# Fitting a two-helix minibinder to a GatB/YqeY domain

The target is a GatB/YqeY domain-containing protein from Synergistales: MSDPLVERVQSELVAAMKRRDELSLSVLRMLKSAIQLAQVEKGRDAVLTDEEVVTLVQRLVKQRQEAAEQYRAGGAADRADRELEEARFLQGYLPEQLSDEELESLTRRVAQDTGAASPKDLGKVMGRVMPLVKGRAEGNRVRAAALKVLGS

The starting binder has 68 residues: NIFILIYFIIQRHFYLLRLLIFMYIKFRRKRRSGELSDDDEEDFRDAKRDFKRDLDEDVSFVKKMLSS

Here is the predicted structure of the unmutated complex.
Amino acid sequence: MSDPLVERVQSELVAAMKRRDELSLSVLRMLKSAIQLAQVEKGRDAVLTDEEVVTLVQRLVKQRQEAAEQYRAGGAADRADRELEEARFLQGYLPEQLSDEELESLTRRVAQDTGAASPKDLGKVMGRVMPLVKGRAEGNRVRAAALKVLGS
Amino acid sequence: NIFILIYFIIQRHFYLLRLLIFMYIKFRRKRRSGELSDDDEEDFRDAKRDFKRDLDEDVSFVKKMLSS
Repeated sequence: MSDPLVERVQSELVAAMKRRDELSLSVLRMLKSAIQLAQVEKGRDAVLTDEEVVTLVQRLVKQRQEAAEQYRAGGAADRADRELEEARFLQGYLPEQLSDEELESLTRRVAQDTGAASPKDLGKVMGRVMPLVKGRAEGNRVRAAALKVLGS
Repeated sequence: NIFILIYFIIQRHFYLLRLLIFMYIKFRRKRRSGELSDDDEEDFRDAKRDFKRDLDEDVSFVKKMLSS
């Protein structure tokens, strides 16, 4: 019985304030605001589910990793390291990620179960596999695995 | 390529600005209702400082890239 992620973000923000943890404060303040903005966009009185928060966190992690690549390529290694440190902090809200091998096995099983045989069936496979992944892989990774399994 | 980097920086700061404006609106609402705490003031001040720092760093980084 774990608390909803929305509640964890708030409680961890309060804890970071008490210990004056600048990295945690910066990241959690941004995450809280991002969650609240997404809830406004979802609708009046909406609350993000844990799955929706995980999806948001996955997007934020990807953005930090991409930024780090750009900063490092441009010679700003310290800035890149800060982005990666933020990404690692955010990854603490994600469930343990599937390996490439595990993801390929899962998508192959779904393709077999649904009779999917070609890239034309990608939507069918994605619709069945994404709920099973439960935030343990980014959508791009799932799509890539599905295309690999379906052949081209 | 430098254009991809500039685009990323612009998008990042638009996103951060949206979050800062959202915090400002909440801050102003609490001030108006008399519910503003010292923690709320510190949060907003820190968010403004973080935004300015990140922007200044990225501007300096872009200037360095353009001059090389």

The site is mostly helical. One side includes target R29, M30, S33, Q36, L37 and E41. The other runs from L60 through Y71 to a charged cluster of R79, R82, E83 and E86. Every structure and outcome here is computed, and none is measured.

Each round makes one or two substitutions in the template, the best design so far.

## Helix 1 and its neighbors on helix 2

Q: What does I4→M do near the start of the binder's helix 1?

A: Predicted binding is unchanged. I4 only grazes target Q70, and methionine finds no lasting partner, although binder F8 gains packing on target E66. The starting design remains the template.

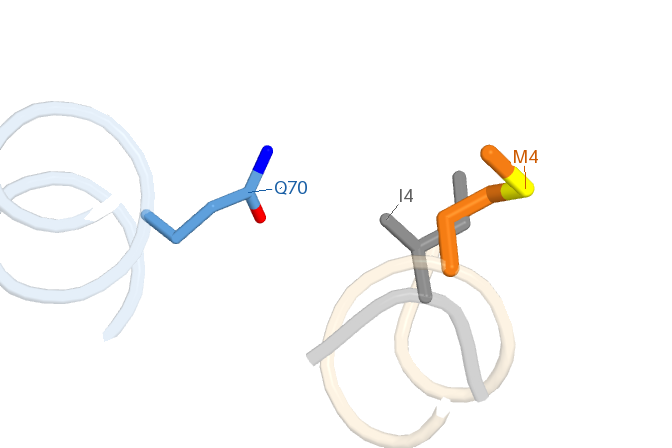
I4→M beside target Q70, with the old side chain gray, the new one orange and target residues blue. Each close-up shows one of several predicted models, with close polar atoms joined by dashes; the text goes by what most predictions agree on, which may be fewer bonds.

Q: How does the binder fare with R49→T and F61→A, both on helix 2?

A: It ranks worse, and both are discarded. No reliable binding arrangement emerges. R49 only brushes target E22, whereas F61 lies against target Y71, G74 and A76. Removing that large ring is the likelier cause, but the substitutions are not tested separately.

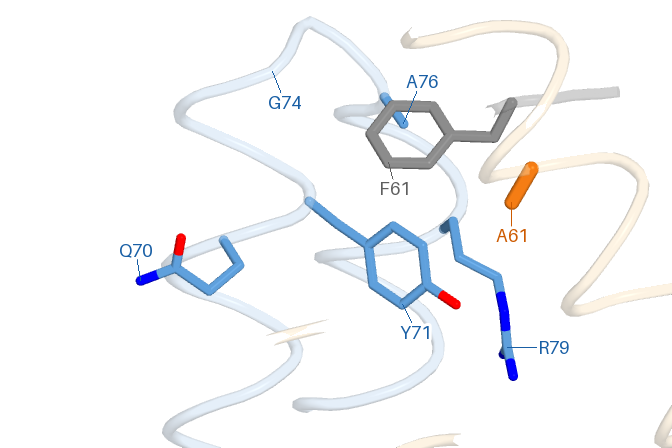
F61→A with target Q70, Y71, G74, A76 and R79.

Q: What follows from R18→Q on helix 1?

A: The design ranks about the same, so the template stays. Neutral glutamine gives up the salt bridge to target E41 and merely skims target S33 and L37, while binder D43 gains contact with target M17. The bridge appears dispensable, perhaps because water competes well for surface charges.

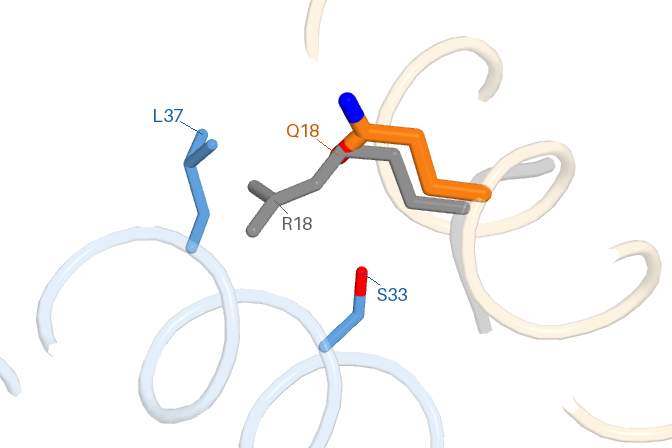
R18→Q with target S33 and L37, the old binder overlaid on the new pose.

Q: And R12→L, on the same helix?

A: This variant is inferior by the score and is dropped. R12 forms a salt bridge with target E83 despite lying near the positive R64 and R79. With leucine, the binder's placement becomes uncertain. The pairing probably outweighs the repulsion, and a nonpolar side chain may suit this charged patch poorly.

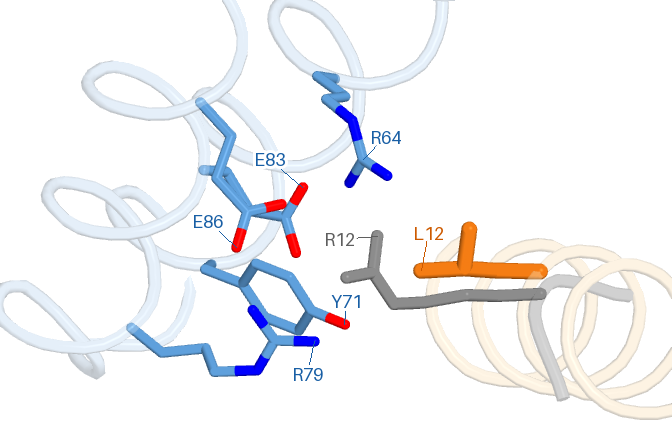
R12→L among target R64, Y71, R79, E83 and E86.

Q: What happens with I4→D and D43→E, one on each helix?

A: The ranking holds level, and neither is kept. D4 has no consistent contact, and E43 rests on target M17 in place of the salt bridge D43 makes with target R29. The binder shifts, gaining a backbone hydrogen bond from its N1 to target Q70 but losing its R18 bridge to target E41. Gains and losses may cancel.

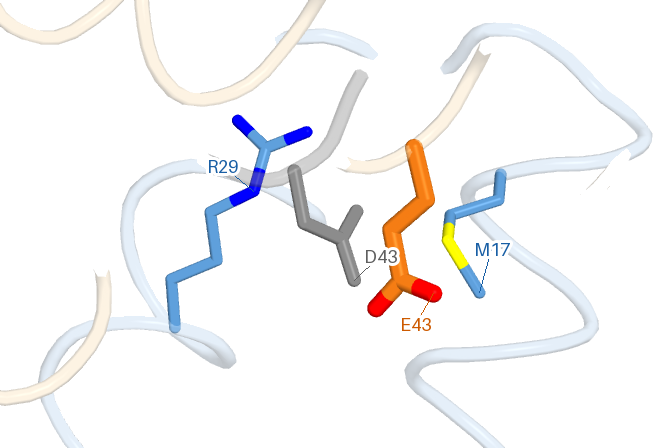
D43→E with target M17 and R29.

Q: What comes of I9→F on helix 1?

A: The modelled interface improves greatly, and this becomes the template. Isoleucine hardly reaches target Y71, but phenylalanine packs against it. The longer, flat side chain plausibly fills space beside the tyrosine ring. Elsewhere, binder F8 and D43 gain packing on target E66 and R29 respectively, and binder L19 adds a backbone hydrogen bond with target S33.

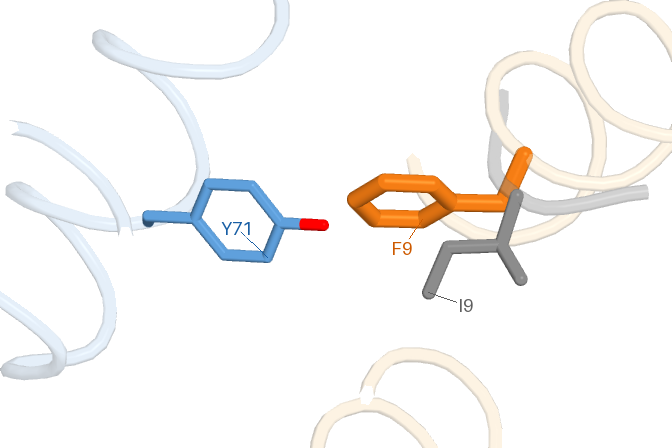
I9→F beside target Y71.

## The middle of the two helices

Q: How does L19→H on helix 1 compare?

A: Predicted binding is about the same, and leucine stays. L19 packs on target M30, S33, A34 and L37, whereas the more polar histidine lies against target R29 in a shifted pose. Binder F22 leaves target Q36 and V40, while binder L5 gains target A67 and Y71. An unchanged ranking can thus conceal a rearranged interface.

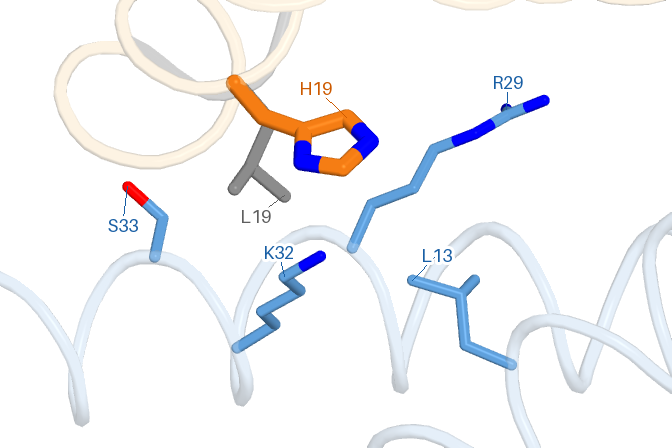
L19→H with target L13, R29, K32 and S33, the old binder superimposed on the new pose.

Q: What about E42→T on helix 2?

A: The score shows no real difference, and the template stands. E42 makes only glancing contact with target R20, and threonine makes none that persists. This peripheral charge seems to contribute little.

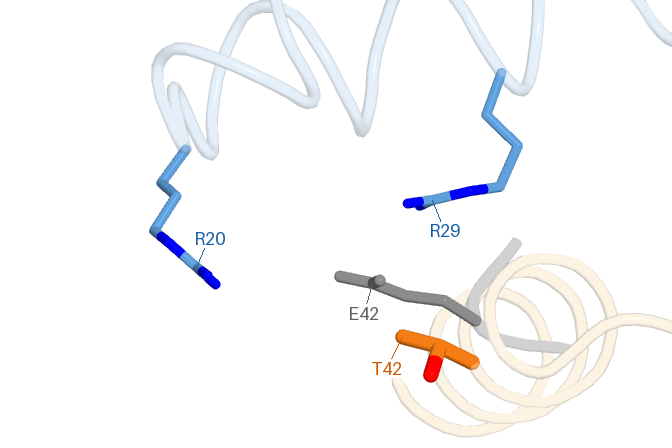
E42→T with target R20 and R29.

Q: What is the effect of D54→R, a charge reversal on helix 2?

A: It is expected to enhance affinity and is carried forward. Aspartate forms salt bridges with target R79 and R82. Arginine pairs with target E86 instead, although it approaches the positive R64. Binder E57 gains packing on target R79, while binder D58 loses its bridge to that residue. Arginine's longer reach may give a better fit in this patch of mixed charge.

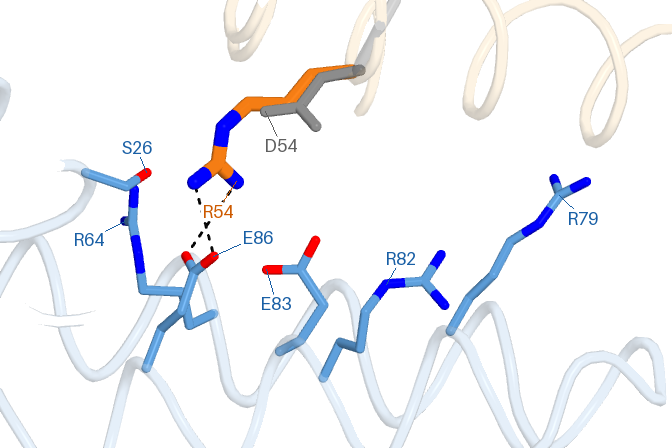
D54→R among target S26, R64, R79, R82, E83 and E86.

Q: How does R18→K on helix 1 perform?

A: The modelled interface is neither better nor worse, so arginine remains. Lysine also offers a long aliphatic stem and a positive tip, preserving both the packing on target L37 and the salt bridge to target E41.

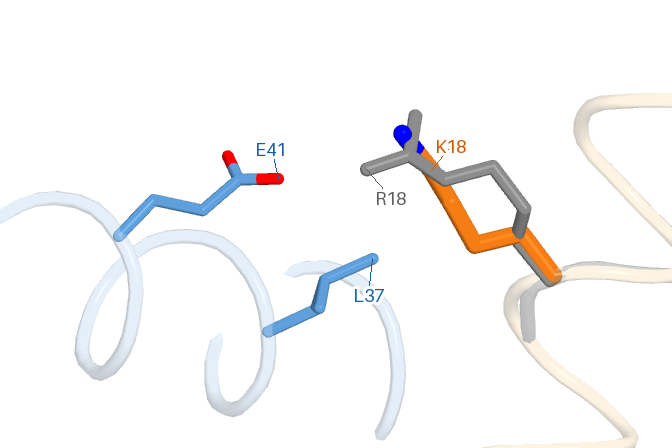
R18→K with target L37 and E41.

Q: What do Y15→F on helix 1 and A47→T on helix 2 do together?

A: The pair is superior by the score, and both enter the template. F15 packs on target L60 as tyrosine does, without a hydroxyl to accommodate. T47 rests against target R29, which the smaller alanine scarcely reaches.

Binder F8, L16 and D46 gain packing on target Q63, M30 and R29 respectively. Binder M23 leaves target R29 and S33, and binder L19 loses its hydrogen bond. Closer nonpolar packing may explain the gain, but neither substitution can be credited alone.

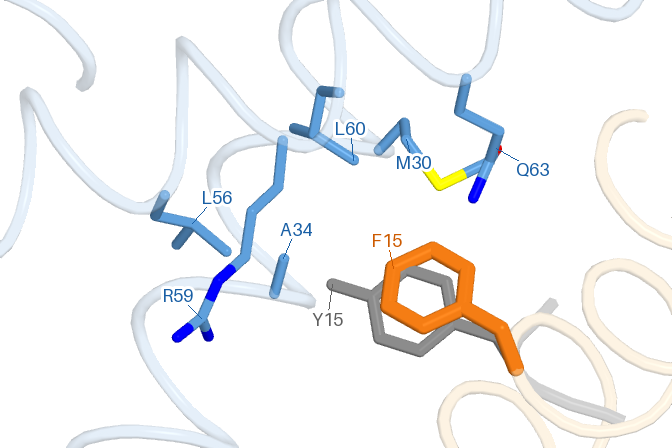
Y15→F with target M30, A34, L56, R59, L60 and Q63.

## The contact face and its margins

Q: Where do I2→L and R18→K, both on helix 1, leave the design?

A: It ranks level with the template, which is retained. Neither side chain at position 2 settles against the target, and lysine again reproduces arginine's contacts with target L37 and E41.

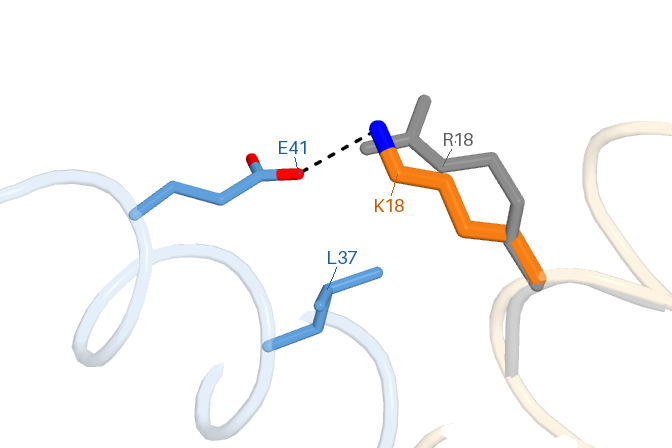
R18→K beside target L37 and E41, in the variant carrying I2→L.

Q: What results from F8→D on helix 1 and F51→Q on helix 2?

A: Predicted binding is sharply reduced, and both are rejected. F8 covers target Q63, E66 and A67, whereas aspartate puts a negative charge near the negative E66. F51 packs on target R29, M30 and S33, and glutamine maintains none of this.

Binder D50 also loses its packing on target S26, and binder R54 its hydrogen bond to that residue's backbone. New contacts, such as binder F9 on target A67, do not compensate. Lost aromatic packing and added repulsion are plausible causes, though each substitution's share is unknown.

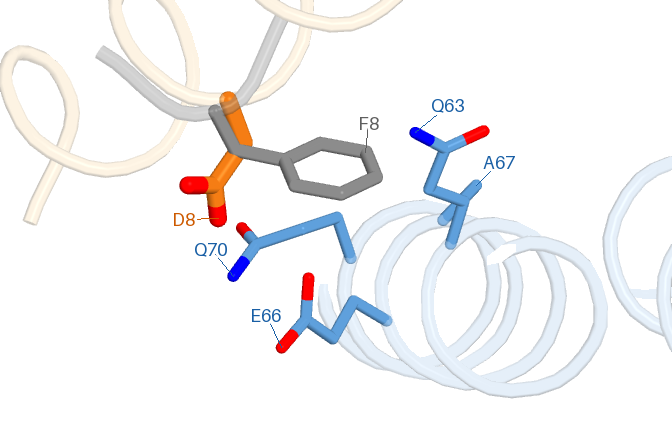
F8→D with target Q63, E66, A67 and Q70.

Q: How do R18→K and R28→E on helix 1 turn out?

A: Predicted affinity is essentially unchanged, and neither is adopted. K18 retains the contacts with target L37 and E41. Position 28 has no regular partner with either charge, which probably explains why the reversal is tolerated.

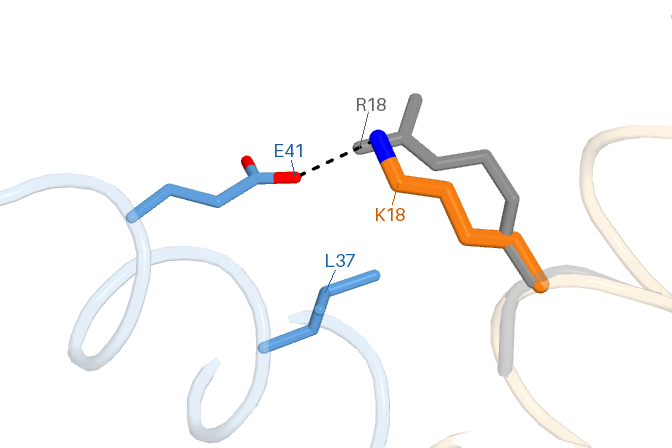
R18→K beside target L37 and E41, in the variant carrying R28→E.

Q: What do K26→R on helix 1 and S60→D on helix 2 bring?

A: The result is comparable by the score, leaving the template as it is. Arginine keeps lysine's hydrogen bond to target Q36. Aspartate turns serine's hydrogen bond with target R79 into a salt bridge, with no evident benefit, possibly because a charged group costs more to strip of water.

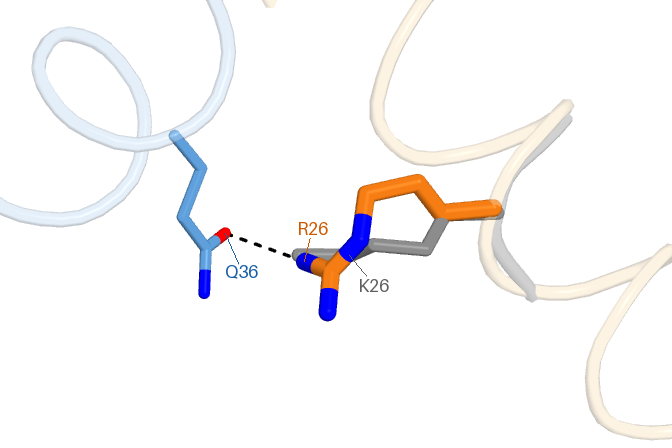
K26→R with target Q36, in the variant carrying S60→D.

Q: And K26→R alone?

A: The ranking stays about level, and lysine is retained. Here arginine packs on target Q36 instead of hydrogen bonding to it, suggesting that the exact form of this contact matters little.

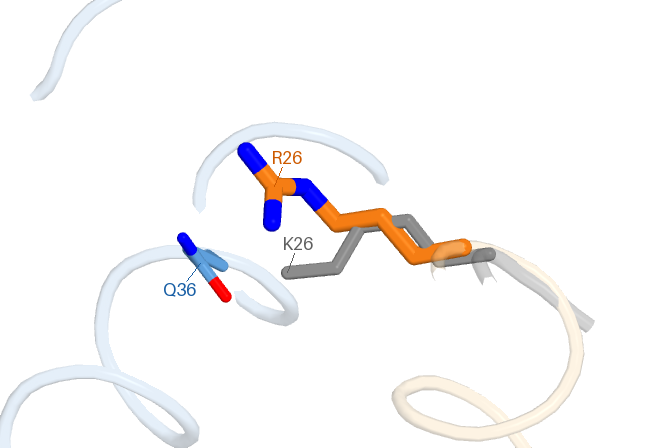
K26→R on its own, beside target Q36.

## The whole interface

The best design combines I9→F, Y15→F, A47→T and D54→R. It ranks far better than the start, and its interface is predicted with confidence.

Its sequence is: NIFILIYFFIQRHFFLLRLLIFMYIKFRRKRRSGELSDDDEEDFRDTKRDFKRRLDEDVSFVKKMLSS

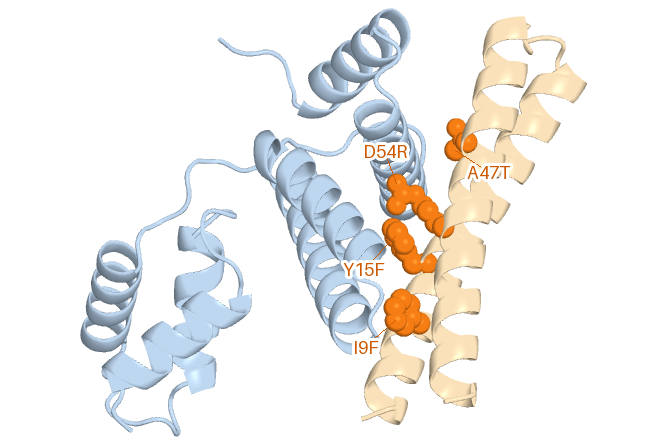
The final complex, with the target pale blue, the binder pale orange and side chains that differ from the start as orange spheres.

The predictions favor broad aromatic packing. The clearest case is binder F9 against target Q70 and Y71. Binder F8 on target Q63, E66 and A67, F51 on target R29, M30 and S33, and F61 around target Y71 also appear important, although each is replaced only in a paired substitution. Binder F15 on target L60 and T47 on target R29 are favored together.

In the charged patch, the models prefer long, positive side chains: binder R12 reaching target E83 and binder R54 reaching target E86. Acidic binder residues complement the target's arginines, with D43 and D46 at R29 and E57 at R82. Binder positions 2, 4, 18, 26, 28 and 42 tolerate the alternatives tried, as does 19, with a shift in pose.

The predictions argue against leucine at binder position 12 and against trading the interface phenylalanines for small or polar residues, particularly an acid beside target E66. They give no reason to value a salt bridge for its own sake, since its worth appears to depend on where it sits.